# Side-chain swaps in a minibinder against a JAB domain-containing protein

The target was a JAB domain-containing protein from Cellvibrionaceae.

Target sequence: MLEVIAKLPTEGILLIEEQAISIIESFKQDTPSATESAGVLIGEYRESQHIRIVDATKPCKYDRSTRFSFDRRSPQHQKSVLSAWRSSGNTQTWIGEWHTHPEDHPTPSSKDIYEWKKALPNRPMIMLIQGRKTRWIGISLKPEIICITDYLN

Starting binder: MSASLSEIAADLRSEASRRAIRAYLRSPPSGRDGAIERILRAVRELNPDYNSDDAEEALEFLFERFLR

The two are predicted to dock like this:
């Protein structure tokens, strides 16, 4: 099964649903010409420490990308976030971001770290980097960015 | 089922525990999860003069800032 279940540094549990994982994996940089893809993560906080990610937005045609950055200019990302917020009765929200790296086993670059520290709000946020073979997952608990390593499945 | 995750945690890697974890986290969330409060707190930290309680407006503000 494709879902991710992991222990967070908060001692809470992260669940990433398979439908979100499947979207992200479909954008792997599997060819030499593939550009970076990115989107946002939609999910919910449970109690003080748990996070469930239910969906990932797809790259949109008005987004811009380079090898080192992704500019989410399309209003479709915001529309998806607000739709989830409204349809869930105000429990599903913007809870993170995802993007791809061309290498097999990604780790965040110094630019990734800088942009996360600059742009993410002060609440728990999940970051996911999809490589060609594996993924890197972390959590922002400002001021810290912490790699998630304790997978339960 | 209304069991908390702390009650399940005795062996987090077991199949029974993973099944219970999925069932709990997929159950309907409660008002105690604090989604609105987290959004408003985050906006007010960035803009101390923000005095609205409109969580959707606040979410738009946080997200538009992220898009920059």
């Amino acid at each position: 099964m494709l879902e991710v279940i992991a222990k967070l540094p908060t001692e809470g549990i992260l669940l990433i649903e398979e439908q979100a994982i499947s979207i992200i994996e479909s954008f792997k940089q599997d060819t030499p010409s593939a550009t970076e893809s990115a989107g946002v993560l939609i999910g919910e906080y449970r109690e003080s420490q748990h996070i469930r990610i239910v969906d990932a937005t797809k790259p949109c045609k008005y987004d811009r990308s380079t090898r080192f950055s992704f500019d989410r200019r399309s209003p479709q990302h915001q529309k998806s976030v607000l739709s989830a917020w409204r349809s869930s009765g105000n429990t599903q929200t913007w809870i993170g971001e995802w993007h791809t790296h061309p290498e097999d086993h990604p780790t965040p670059s110094s630019k990734d770290i800088y942009e996360w520290k600059k742009a993410l709000p002060n609440r728990p946020m999940i970051m996911l980097i999809q490589g060609r073979k594996t993924r890197w997952i972390g959590i922002s608990l400002k001021p810290e960015i912490i790699c998630i390593t304790d997978y339960l499945n | 089922m209304s069991a908390s995750l702390s009650e399940i945690a005795a062996d987090l890697r077991s199949e029974a525990s993973r099944r219970a974890i999925r069932a709990y986290l997929r159950s309907p969330p409660s008002g105690r999860d604090g989604a609105i409060e987290r959004i408003l707190r985050a906006v007010r930290e960035l803009n101390p003069d923000y005095n609205s309680d409109d969580a959707e407006e606040a979410l738009e503000f946080l997200f538009e800032r992220f898009l920059r």

All structures and outcomes here are computed predictions, not laboratory measurements.

## The binder's first loop and helices 3 and 4

The first mutant, L12I, altered a binder loop residue that lay against target L152. It ranked far lower than the starting design. No reliable pose emerged, so the cause is uncertain, but branching nearer the backbone may have strained the loop.

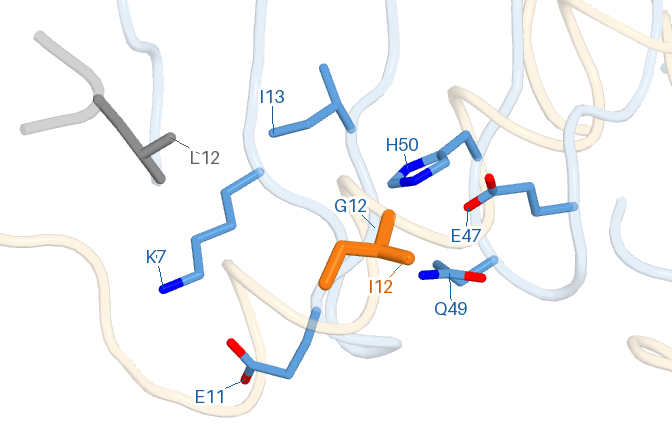
L12I overlaid on the earlier pose near target K7, E11 and I13, with the old side chain gray, the new one orange and target residues blue. In every panel, a dashed line is a polar contact in that particular model; the description keeps to bonds found in a majority of the models.

F66H replaced a helix 4 ring that touched target R72, W94, E97, A119 and L120. Predicted binding was much weaker, and the model could not place the binder with confidence. The smaller, more polar histidine probably suited this partly hydrophobic site poorly.

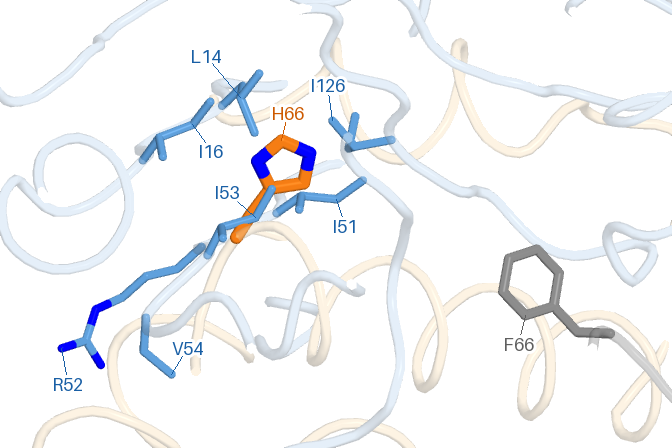
F66H overlaid on the earlier pose, with target L14, I16 and I51.

In helix 3, A35Y enlarged an alanine resting on target W85. The swap was computed to be strongly unfavorable. The pose was uncertain, though a tyrosine may simply not fit where a methyl group had.

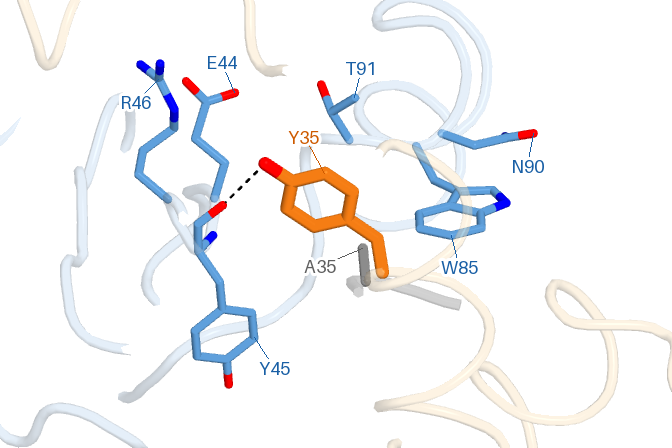
A35Y beside target Y45, W85 and T91.

L59Y changed a helix 4 leucine that contacted target V81 and W85. This mutant ranked far lower, without a dependable pose. A rigid ring with a polar tip was plausibly a poor match for that nonpolar surface.

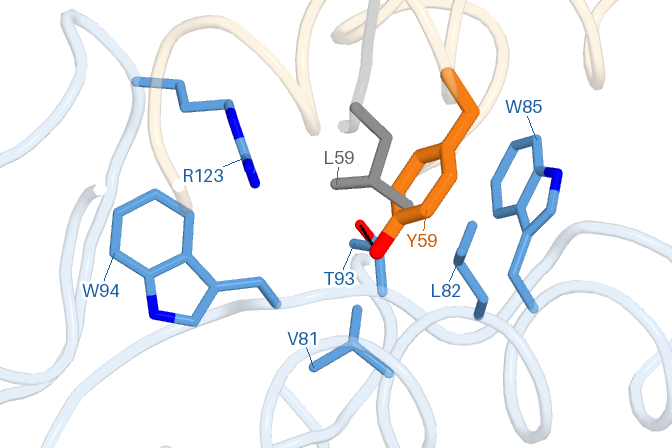
L59Y with target V81, L82 and W85.

F66N put a small amide in place of the ring near target W94 and L120. The mutant was predicted to bind more weakly. It adopted a different pose, with binder N66 against target L152 and a backbone-to-backbone hydrogen bond to target N153. As with histidine, the loss of the hydrophobic ring seemed to undo the original arrangement.

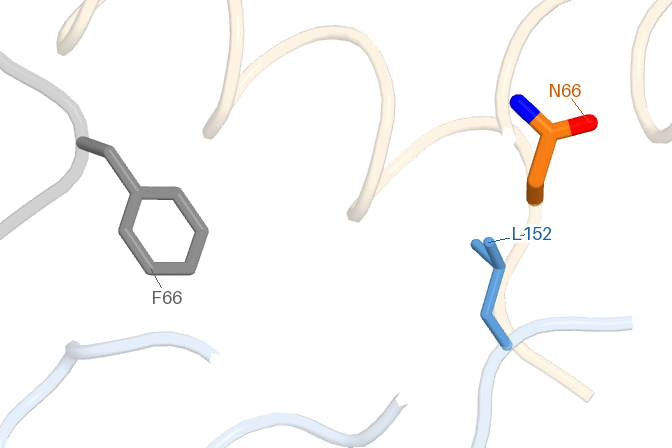
F66N near target L152, with the old binder overlaid on the new pose.

A42K lengthened a helix 3 residue that only grazed target P121 and N122. It ranked far lower and yielded no trustworthy pose. Such marginal contacts do not explain the drop, although a long, charged side chain may have lacked room.

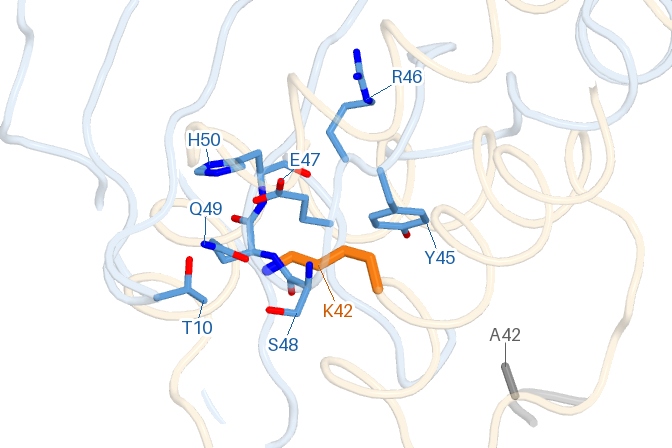
A42K overlaid on the earlier pose, with target Y45, R46 and E47.

## Helix 2 and the surface around target Y45 and W85

With the starting sequence still the best design so far, I21L altered a helix 2 contact with target I5. The ranking was essentially unchanged, and the swap was not kept. The leucine touched target I13 instead, while binder R26 gained packing on target E17 and binder R18 lost it on N153. One hydrophobic contact apparently substituted for another.

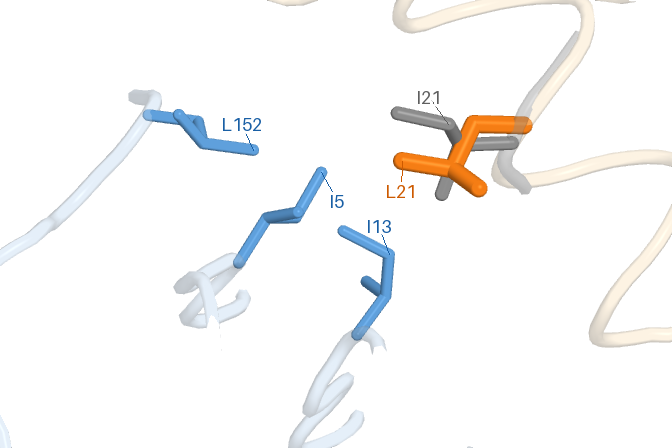
I21L with target I5, I13 and L152.

D33E extended a helix 3 aspartate that touched target Y45 and R46, formed a salt bridge with R46 and hydrogen-bonded to the E47 backbone. The swap was computed to be unfavorable. The glutamate made no lasting target contact, although binder R13 gained a hydrogen bond to the target Y151 backbone. Because the charge was retained, side-chain length probably mattered.

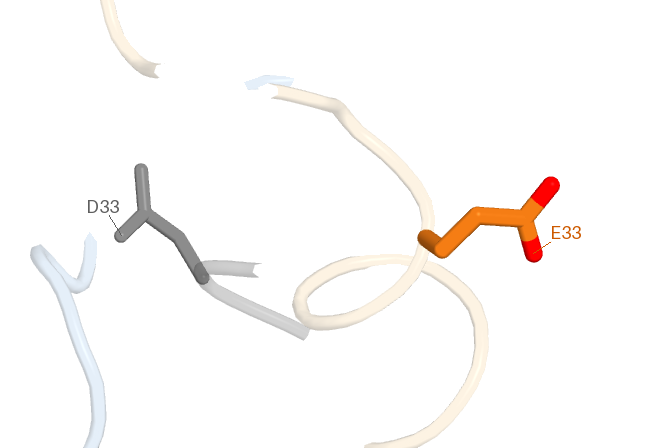
D33E with the old binder overlaid on the new pose and no target residue close enough to draw.

R38M removed the charge from a helix 3 residue that lay on target Y45 and hydrogen-bonded to the E47 backbone. Predicted binding became much weaker, with no well-defined pose. Methionine's side chain cannot donate that hydrogen bond, which may have contributed.

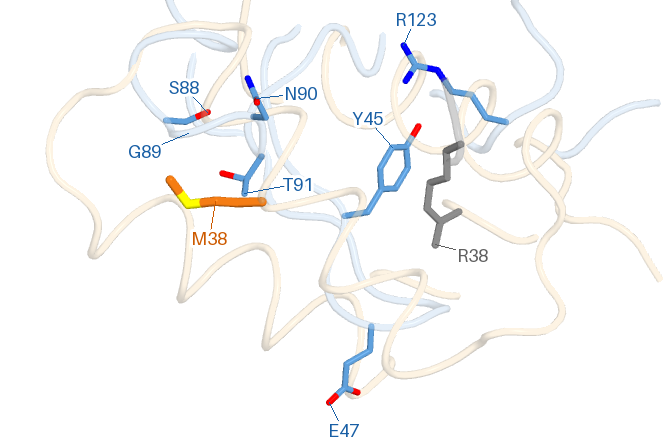
R38M overlaid on the earlier pose, with target Y45, E47 and R123.

Next to it, I39K replaced an isoleucine in contact with target W85. The mutant ranked far lower and could not be placed reliably. A charged group was probably costly in this hydrophobic contact.

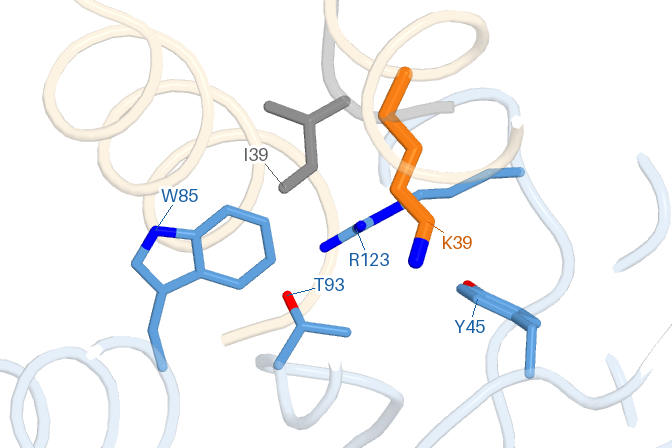
I39K overlaid on the earlier pose, with target Y45, W85 and R123.

E56R reversed the charge of a helix 4 residue that touched target W85 and R86 and formed a salt bridge with the latter. It was computed to be highly unfavorable. No convincing pose resulted, but turning an attraction to R86 into a repulsion is a likely cause.

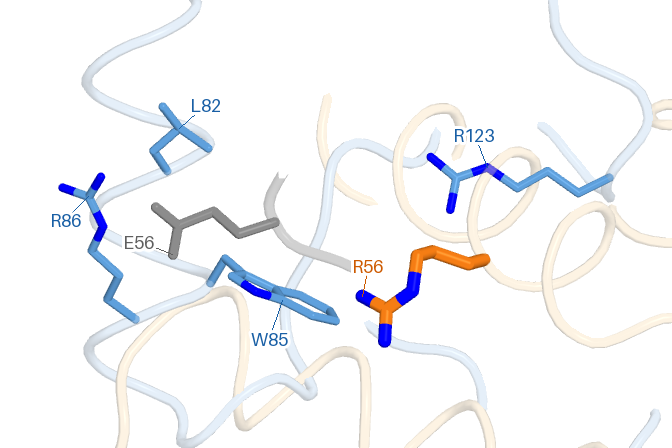
E56R overlaid on the earlier pose, with target L82, W85 and R86.

A55Y enlarged a helix 4 alanine that also sat against target W85. This mutant ranked lower. The tyrosine kept W85 and added packing and a hydrogen bond with target T93, while binder L12 and L59 reached target K7 and L82, respectively. However, binder R13 lost its salt bridge to target D150, and binder D33 lost both its packing and its salt bridge with target R46. Accommodating the ring may have shifted the binder at a net cost.

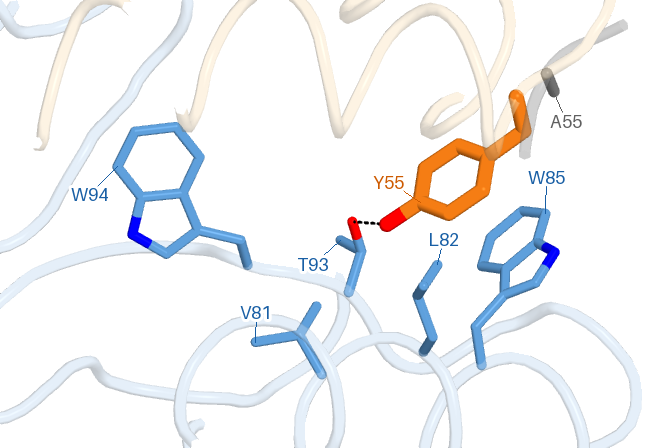
A55Y with target W85, T93 and W94.

## The target's strands and the region around W94

L25F changed a helix 2 leucine that contacted target I13, L15, R46 and H50 and made a backbone hydrogen bond to R46. The mutant was predicted to bind more tightly and became the best design so far. The phenylalanine gave up I13 but kept the rest, reached target I51 and R52, and added a backbone hydrogen bond to R52. Binder I21 took up target I13, and binder L12 gained target I5 and A6. The binder's R13 lost its salt bridge to target D150, its R18 left N153, and its R26 left R52. Broader coverage of the strands by the flat ring probably outweighed these losses.

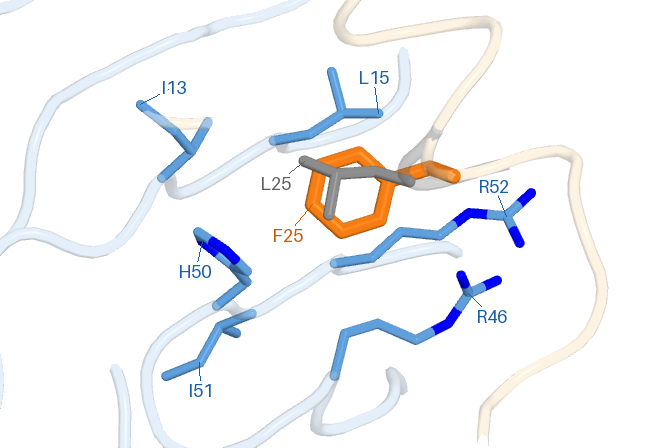
L25F with target L15, R46, H50, I51 and R52.

F66I was added to the L25F design, in which binder F66 touched target W94, E97, A119 and L120 and made a backbone hydrogen bond to R72. It ranked far lower. The isoleucine retained only W94, and binder L67 lost target R72. Taken with the histidine and asparagine mutants, this suggested that the site needed phenylalanine's size and shape as well as its hydrophobicity.

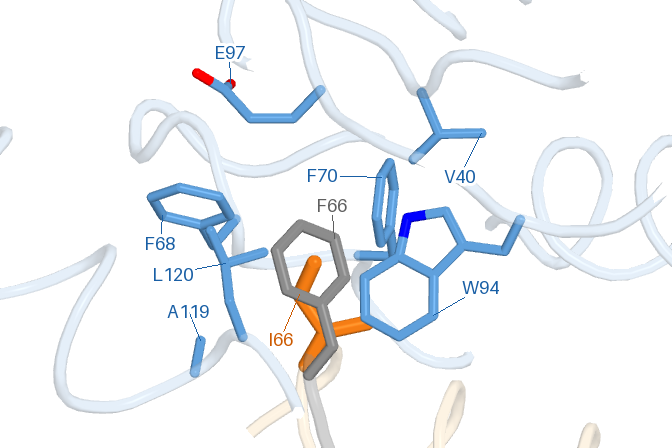
F66I with target W94, E97, A119 and L120.

G31R, also made on the L25F design, replaced a loop glycine with no persistent target contact. The swap was computed to be favorable, making L25F/G31R the best design so far. The arginine made no lasting contact either, and the only gain was a distant backbone hydrogen bond from binder A10 to target K7. The contacts do not explain the result well, though an effect on loop conformation is possible.

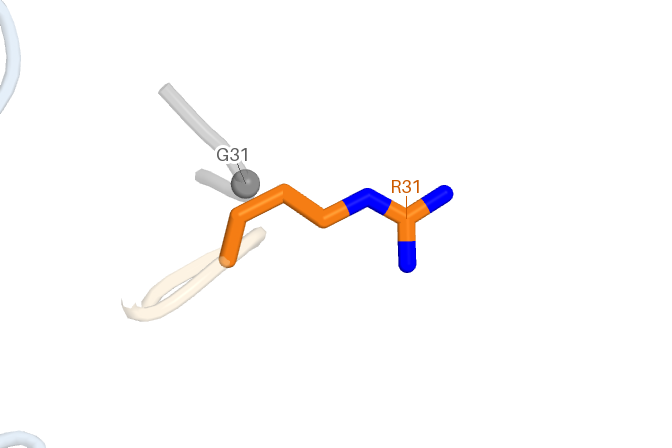
G31R, with no target residue close enough to draw.

On that double mutant, L5I altered a helix 1 leucine lying against target I13 and H50. Predicted binding was much weaker. The isoleucine kept both partners, but binder A10 lost its hydrogen bond to target K7, and binder L12 left target I5 and A6. Binder R13 gained contacts with target Y151 and L152, and binder F25 with target I13. The changed branching may have displaced helix 1 and the following loop from the target's N-terminal strand.

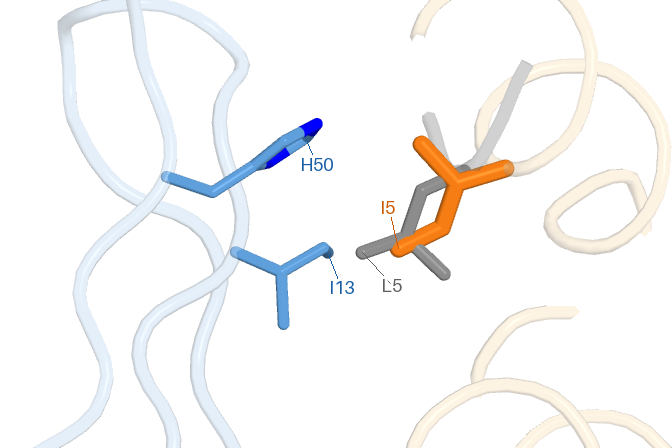
L5I with target I13 and H50.

I39Q, again on L25F/G31R, placed a neutral amide at the helix 3 contact with target W85. The mutant ranked far lower. The glutamine left W85 to touch and hydrogen-bond with target T93, and binder F25 gained target I13. Binder S6 and A10 lost their hydrogen bonds to target E11 and K7, and binder L12 lost target I5. Like lysine, glutamine appeared unable to replace a hydrophobic side chain against the tryptophan.

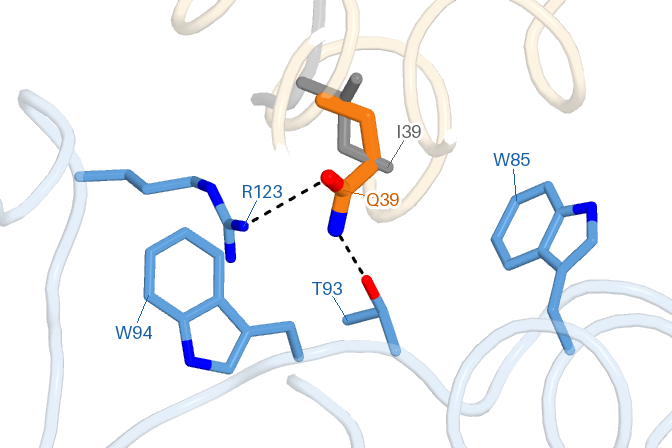
I39Q with target W85, T93 and W94.

## The whole interface

The best design overall was L25F/G31R, which ranked far higher than the start and had a confidently predicted interface.

Final binder: MSASLSEIAADLRSEASRRAIRAYFRSPPSRRDGAIERILRAVRELNPDYNSDDAEEALEFLFERFLR

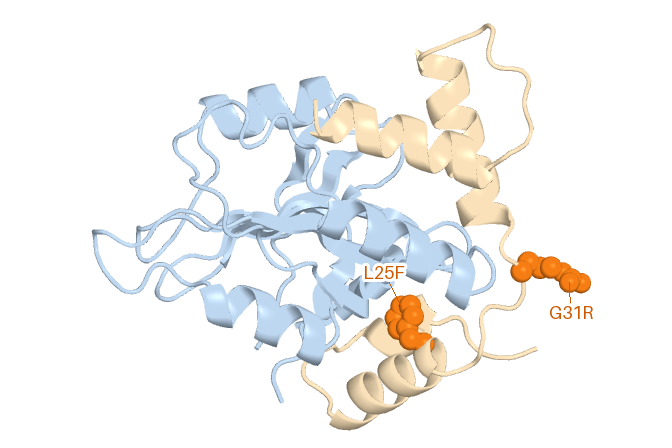
The final complex, with the target pale blue, the binder pale orange and the side chains changed from the start as orange spheres.

Along the target's strands, the predictions favored phenylalanine at binder position 25, covering target L15, R46 and H50 to R52. They preferred leucine to isoleucine at positions 5 and 12, whereas position 21 accepted either.

Around target W85, they favored compact nonpolar side chains: alanine at binder positions 35 and 55, isoleucine at 39 and leucine at 59. Near target W94 and L120, phenylalanine at binder position 66 outranked every replacement tried. Binder F63 also packed extensively against the target but was not tested.

Among polar positions, the predictions favored glutamate at 56, facing target R86, and arginine at 38, against target Y45. Aspartate outranked glutamate at 33, although it made no steady contact in the final design. Arginine was favored over glycine at 31, for unclear reasons.

The predictions argued against tyrosines crowding target W85, polar or charged residues at binder position 39, lysine at 42 and a positive charge facing target R86. New hydrogen bonds to target T93 did not compensate for the contacts lost with them.